Mutating a minibinder against a MoaD/ThiS family protein

The target is a MoaD/ThiS family protein from Desulfatirhabdium butyrativorans, one of a group of small sulfur carriers with a ubiquitin-like fold.

Target sequence: MQITIEFLGLTSLSKALGKSILAELTDNSSVSDMIRWLVARHGKKTSDSLLDSTGQVDDTIQVIVNDEGFLRRDLWPDRLLKNGDTVKLMLLVGGG

Starting binder, 87 residues: EEEEEEEGGESEEEEELRRRLFRKLLKLYEYFDDIFQKIEDEIDKIAESGLMSEEKVKKIYKIFNMVKNKVFKFIQNMMFFVQSLAQ

In silico complex, binder last:
Amino acid sequence: MQITIEFLGLTSLSKALGKSILAELTDNSSVSDMIRWLVARHGKKTSDSLLDSTGQVDDTIQVIVNDEGFLRRDLWPDRLLKNGDTVKLMLLVGGG
Amino acid sequence: EEEEEEEGGESEEEEELRRRLFRKLLKLYEYFDDIFQKIEDEIDKIAESGLMSEEKVKKIYKIFNMVKNKVFKFIQNMMFFVQSLAQ
Repeated sequence: MQITIEFLGLTSLSKALGKSILAELTDNSSVSDMIRWLVARHGKKTSDSLLDSTGQVDDTIQVIVNDEGFLRRDLWPDRLLKNGDTVKLMLLVGGG
Repeated sequence: EEEEEEEGGESEEEEELRRRLFRKLLKLYEYFDDIFQKIEDEIDKIAESGLMSEEKVKKIYKIFNMVKNKVFKFIQNMMFFVQSLAQ
């Protein structure tokens, strides 16, 4: 399935990848799976932008699926994506 | 049948209006993100030209980032507040 990933406030990442990219994911992929796909495909620059020193997604990163609101972090593993979904990754200012 | 949250909760109409406001604030965030990226690109060009001292370029970046962060923080706070109204 195909989804769109957009970067908001993530200047280094958007300069490297563009503001918007298409992701080809296996069916029934979650938001967590999408983030793993993104890190695996785009290497150290992406992991430096999105992950903390422990390898977890940094607390300053927020997720919005289809402009529906901020998705709580504890729901990321269970939120399944559909073909044509748009996922926005937003950097919080001022820490989390 | 057990709809005890309706008297204190959010109506279907209120939810629609709240989600619409969230989307408008998100569009506002995206609008400023685009503008700030264009401004930063112009500052980058000035820095790469060598025509302005490094000290002045650093001051420009500092002020630019300060203003950008304040605008983004304001919009993000509004988005979080709007989302909290569902609870």

The site centres on a hydrophobic patch formed by target strand residues L8, I64 and M90. Around it lie the target's loop from D67 to F70, its tail with L92 and V93, and its lysines K15, K19 and K88. Helix 2 of the binder stretches from the loop to K15, while helix 3 meets the tail and the loop.

Structures and binding effects here are all model predictions, so experiments might show something different. Each mutant is made from, and compared with, the best design so far, which we call the template. Mutations always refer to the binder.

Versus the template, the F22W mutant is predicted to be the stronger binder. In helix 2, phenylalanine rests against target I64, D67, G69 and F70, and tryptophan keeps the same partners. Its larger ring plausibly covers this loop more fully. Nearby, binder R23 gains a hydrogen bond to the backbone of target D67, while binder L26 loses touch with target I64. This mutant becomes the template.

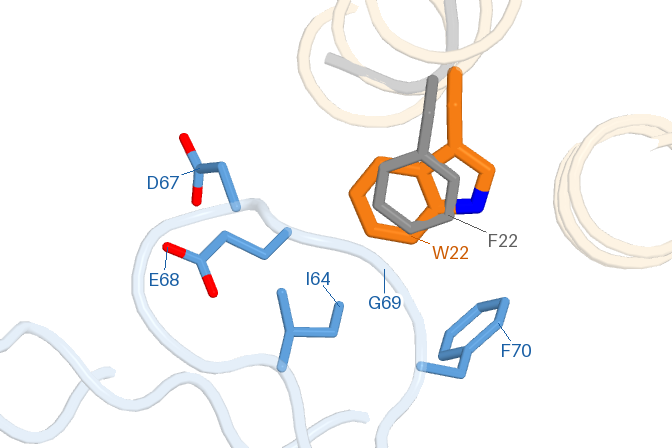
F22W beside target I64, D67, E68, G69 and F70, with the old side chain gray, the new one orange and target residues blue. These views use one predicted model apiece and draw its polar contacts as dashes; the description keeps to bonds found in a majority of the models.

With L17V, the modelled association with the target seems to hold. Neither leucine nor valine at this helix 2 position makes lasting contact with the target, which probably explains why shortening the side chain matters little. A tie leaves the template unchanged.

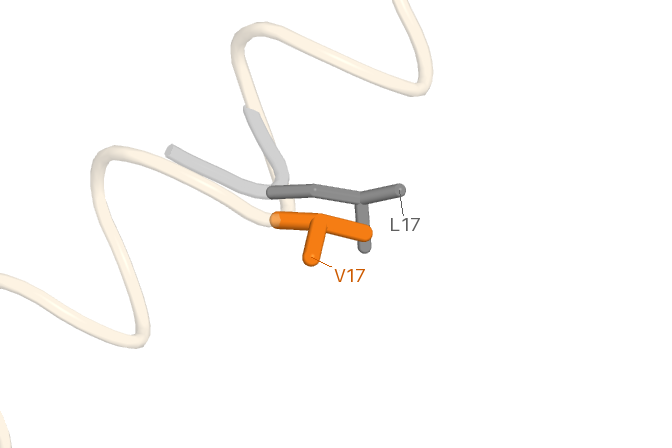
L17V, with no target residue near enough to draw.

With Q76K in place, the binder is expected to underperform the template. From helix 3, glutamine lies against target M90 and L92 and hydrogen bonds to the backbone of target L91 and V93. Lysine keeps only the L92 contact. An amide can both donate and accept hydrogen bonds, whereas lysine only donates, so glutamine likely suits this exposed backbone better. Binder Q76 stays.

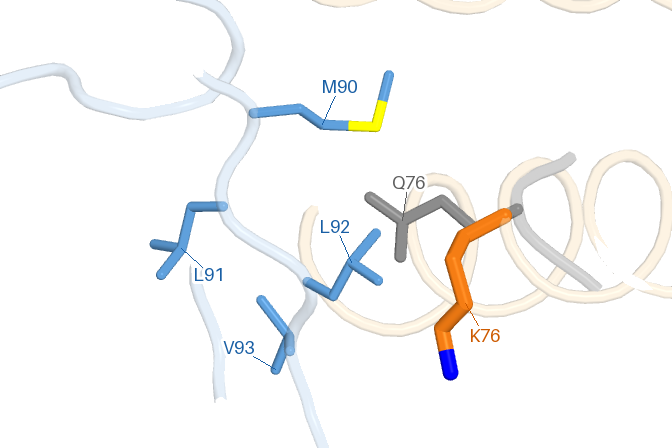
Q76K with target M90, L91, L92 and V93.

For E40D, the prediction is essentially no change in binding. Glutamate in helix 2 only grazes target T11 and K15, while aspartate forms a salt bridge with K15. Binder D41 and D44 already pair with that lysine, so another acidic partner may add little. The template keeps E40.

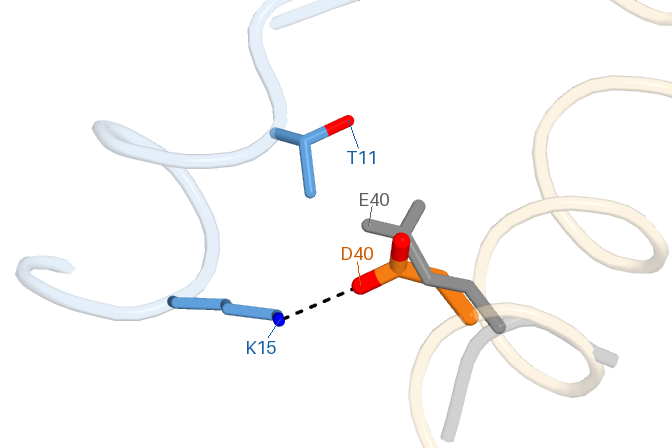
E40D with target T11 and K15.

The mutant combining D41T, K68H, F72Y and K73R is predicted to bind more weakly than the template. Threonine gives up a salt bridge to target K15, and histidine loses a faint contact with target T11. Tyrosine preserves the ring contact with target V93, but arginine merely skims the tail where lysine leaned on V93. The lost charge pair or the looser tail contact could be responsible, and the set is discarded.

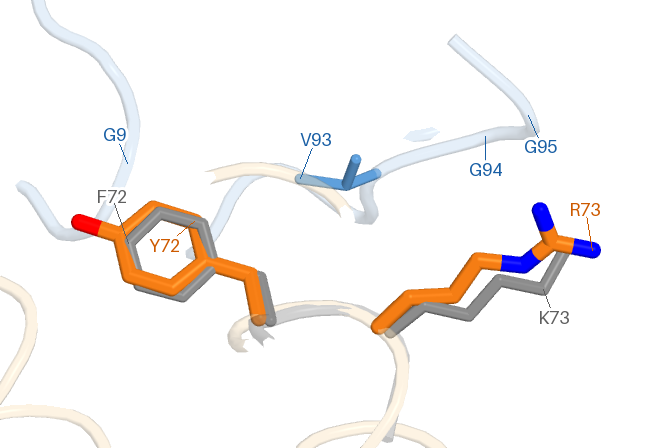
K73R and F72Y with target G9, V93, G94 and G95.

With Y29V, D33Y, E40Y and K73Q, the computed association deteriorates. Valine still reaches target M90 but no longer L8. Binder Y33 lies against target L8 and G9 without the hydrogen bond that aspartate made to the G9 backbone. Binder Y40 finds no partner, while Q73 stays on target V93. Binder Q76 also loses part of its hold, and D44 its salt bridge. Thinner coverage of the central patch and lost polar contacts are both plausible causes. The template stands.

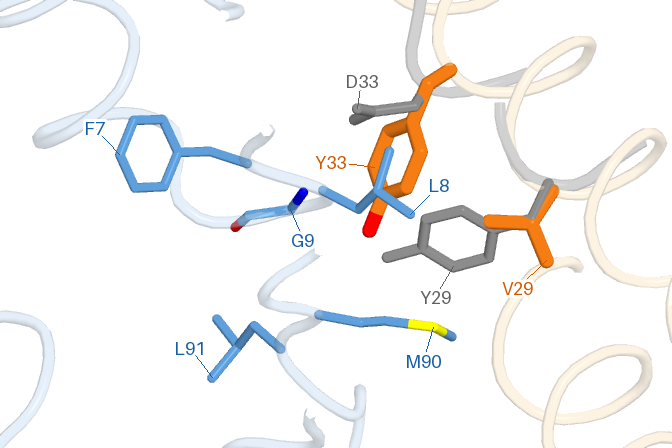
D33Y and Y29V with target F7, L8, G9, M90 and L91.

Carrying E30M, E40D, F72L and M78A, the binder is expected to match the template. Binder E30 has mixed surroundings: it touches target L8 and pairs with K88, but sits near the target's acidic E6. Methionine contacts L8 and K88 without a charge, so losing attraction and repulsion together may even out. Binder D40 pairs with target K15, L72 makes only slight contact with target V93, and position 78 remains off the interface. None of these is kept.

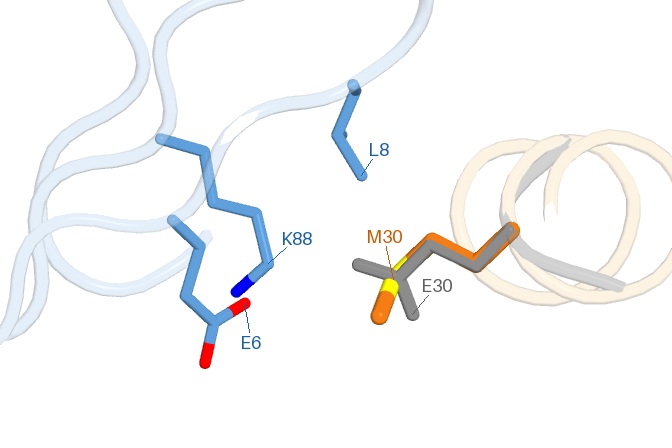
E30M with target E6, L8 and K88.

For L26H, D34E, E40K and Q76Y, the prediction is greatly reduced binding. Tyrosine settles against target Q62, F70 and L92 but lacks glutamine's hydrogen bonds to the backbone, and binder F72 and K73 let go of target V93. Position 34 loses its salt bridge to target K19, and K40 brings positive charge near target K15. Histidine trades contact with target D67 for a hydrogen bond to K88. A released tail and poorer charge matching probably compound each other, and the set is dropped.

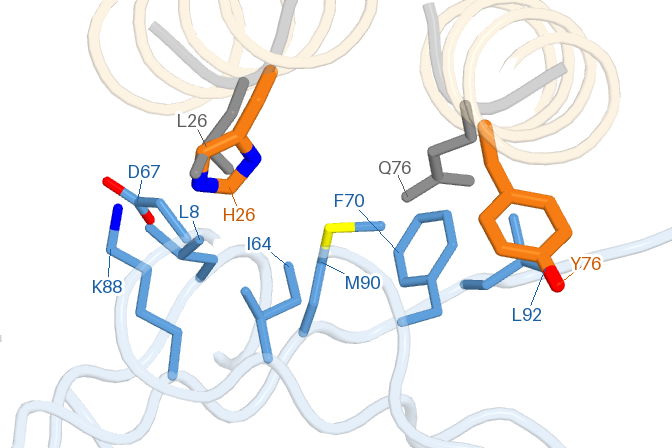
Q76Y and L26H with target L8, I64, D67, F70, K88, M90 and L92.

Against the template, the mutant with R23L, E30A, Q37P and E40I is computed to be the weaker binder. Leucine still touches target D67 but cannot hydrogen bond to its backbone, and alanine forfeits the salt bridge to target K88 and most of the contact with L8. Positions 37 and 40 lose their light contacts around target T11 and K15. Proline may also distort helix 2, since it lacks the backbone NH that a helix relies on. The template is unchanged.

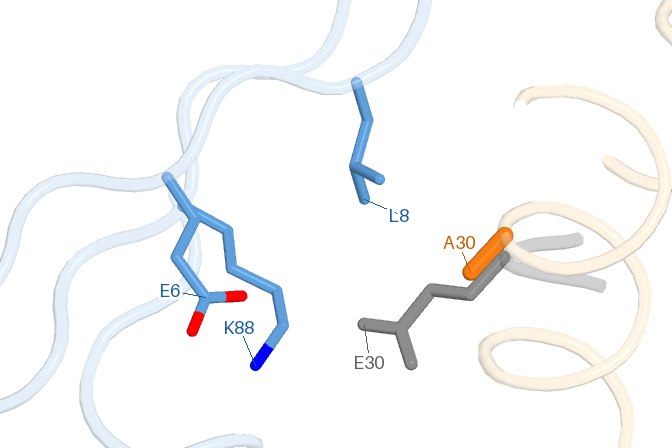
E30A with target E6, L8 and K88.

With K27R, D44L, K73Q and F80Y, the predicted association holds about level. Arginine adds a salt bridge to target D67, while leucine removes one to target K15. Glutamine only brushes the tail. Tyrosine keeps the ring against target F70 and hydrogen bonds to Q62, but loses L92. These gains and losses may offset one another, and nothing is carried forward.

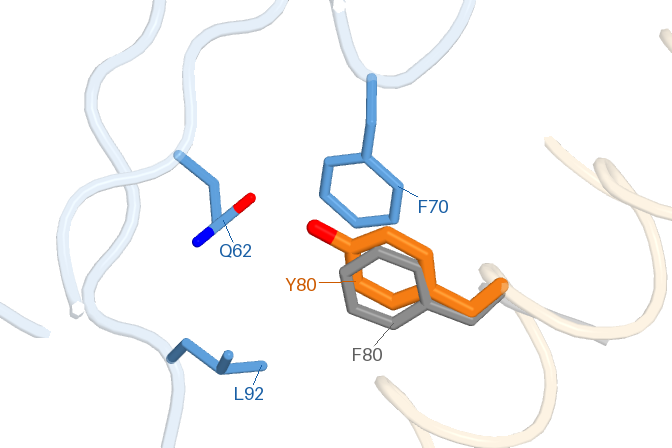
F80Y with target Q62, F70 and L92.

With F80P in place, the binder is predicted to fall short of the template. Phenylalanine spans target Q62, F70 and L92, whereas proline reaches only F70. Binder Q76 and M79 both lose target M90, and Q76 loses its hydrogen bond to target L91. Removing the ring and disturbing helix 3 could each contribute. Binder F80 stays.

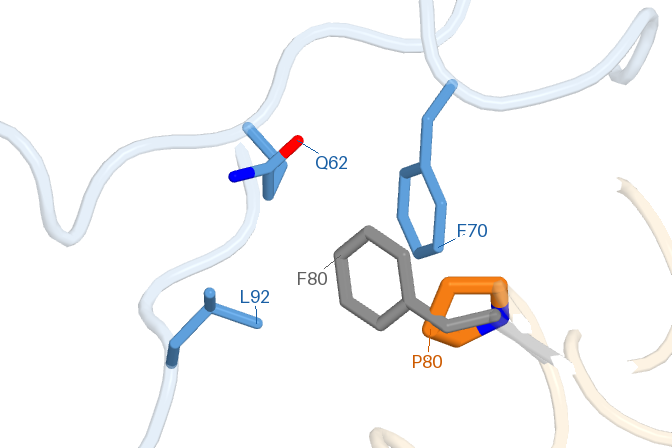
F80P with target Q62, F70 and L92.

E54K is predicted to do little or nothing to binding. This helix 3 position has no persistent target contact with either side chain, so the charge reversal is presumably too remote to matter. The template keeps E54.

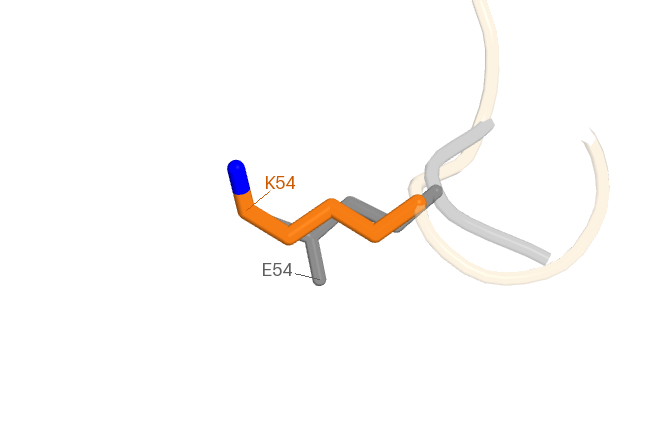
E54K, with no target residue near enough to draw.

Versus the template, the mutant with E1N, Y29F, Q37L and M79L is expected to be the stronger binder. Where Q37 only brushed the target, leucine sits against target T11, S14 and K19. Phenylalanine keeps target L8 and M90 while shedding a hydroxyl, which may suit that nonpolar patch. Binder L79 holds target F70 but loses M90, and position 1 stays off the interface. Binder D33 also gains contact with target L8 and a salt bridge to K19. Closer packing along helix 2 is a reasonable explanation, though no single mutation can take the credit. All four enter the template.

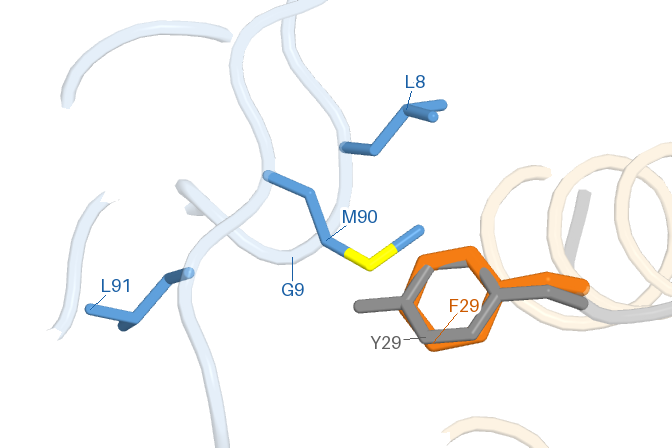
Y29F with target L8, G9, M90 and L91.

With E30D, E40K, L79V and Q83M, the modelled association deteriorates sharply. Aspartate pairs with target K19 instead of K88, and K40 turns a salt bridge with target K15 into a meeting of positive charges. Valine and methionine both touch target F70, but methionine cannot replace glutamine's hydrogen bond to its backbone. Binder Q76 loses target M90 and L91 as well. The damage probably comes from both helices, and the template stays as it is.

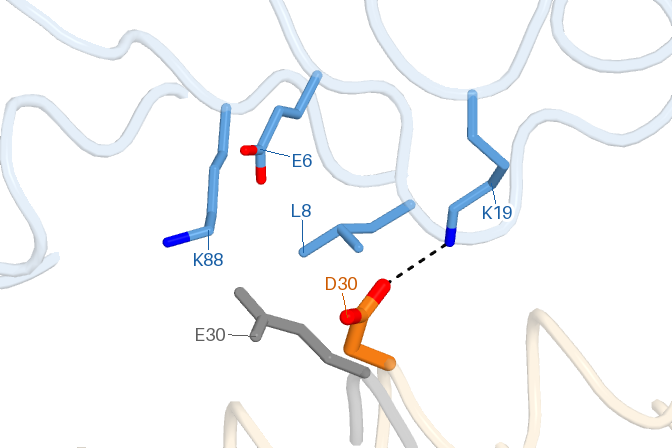
E30D with target E6, L8, K19 and K88.

With L21I, F29Y, E30M and L79M in place, the binder is computed to underperform the template. Position 21 lies off the interface. Binder Y29 keeps target L8 and M90, and M79 regains M90, but the salt bridges from binder 30 to target K88 and from binder 33 to target K19 disappear. Since E30M was tolerated in another combination, the reversions at 29 and 79 may matter, although their own contacts do not show why. The set is not kept.

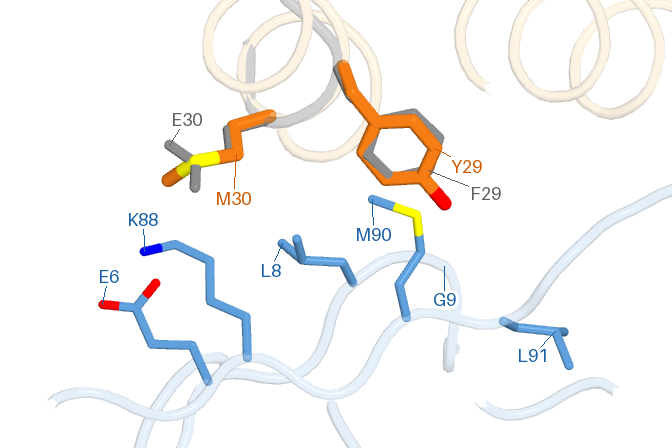
E30M and F29Y with target E6, L8, G9, K88, M90 and L91.

For R23Y, K27A, F29A and F80K, the prediction is a large loss of binding. Alanine scarcely reaches target L8 and M90, and lysine keeps target F70 but loses Q62 and L92. Target D67 loses its backbone hydrogen bond from binder R23 and its salt bridge with binder K27, and the hold on target V93 loosens. Stripping aromatic rings from the hydrophobic surface is likely costly, though the polar losses cannot be separated from it. These mutations are dropped.

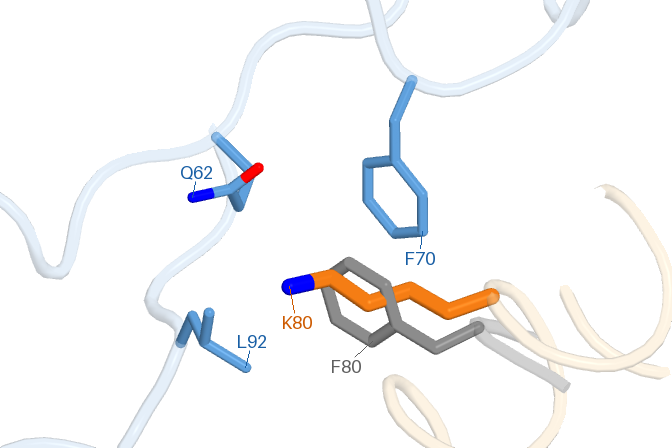
F80K with target Q62, F70 and L92.

The best design overall carries E1N, F22W, Y29F, Q37L and M79L. It is predicted to bind better than the starting binder, and its interface is modelled with confidence.

Final sequence: NEEEEEEGGESEEEEELRRRLWRKLLKLFEYFDDIFLKIEDEIDKIAESGLMSEEKVKKIYKIFNMVKNKVFKFIQNMLFFVQSLAQ

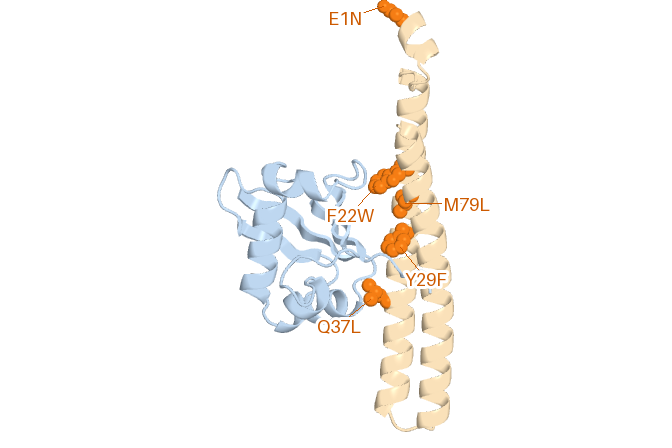
The whole final complex, with the target pale blue, the binder pale orange and side chains that differ from the start as orange spheres.

For this target, the predictions favor aromatic side chains over the hydrophobic surface: binder W22 on target I64 and the neighbouring loop, binder F29 on target L8 and M90, and binder F80 on target F70 and L92. Only W22 shows a gain by itself, while F29, L37 and L79 are supported as part of a group. The predictions also favor glutamines at binder 76 and 83 to hydrogen bond with exposed target backbone, with the clearest evidence at 76. Along helix 2, they favor acidic residues at 33, 34 and 40, facing target K19 and K15, while positions 17 and 54, away from the interface, tolerate the changes tried.

The things to avoid are lysine at binder 76 and proline at 80, each unfavorable alone. Judging from combined mutants, the predictions also disfavor a small residue at 29, proline at 37, tyrosine at 76, lysine at 80, and positive charge at 40 opposite target K15.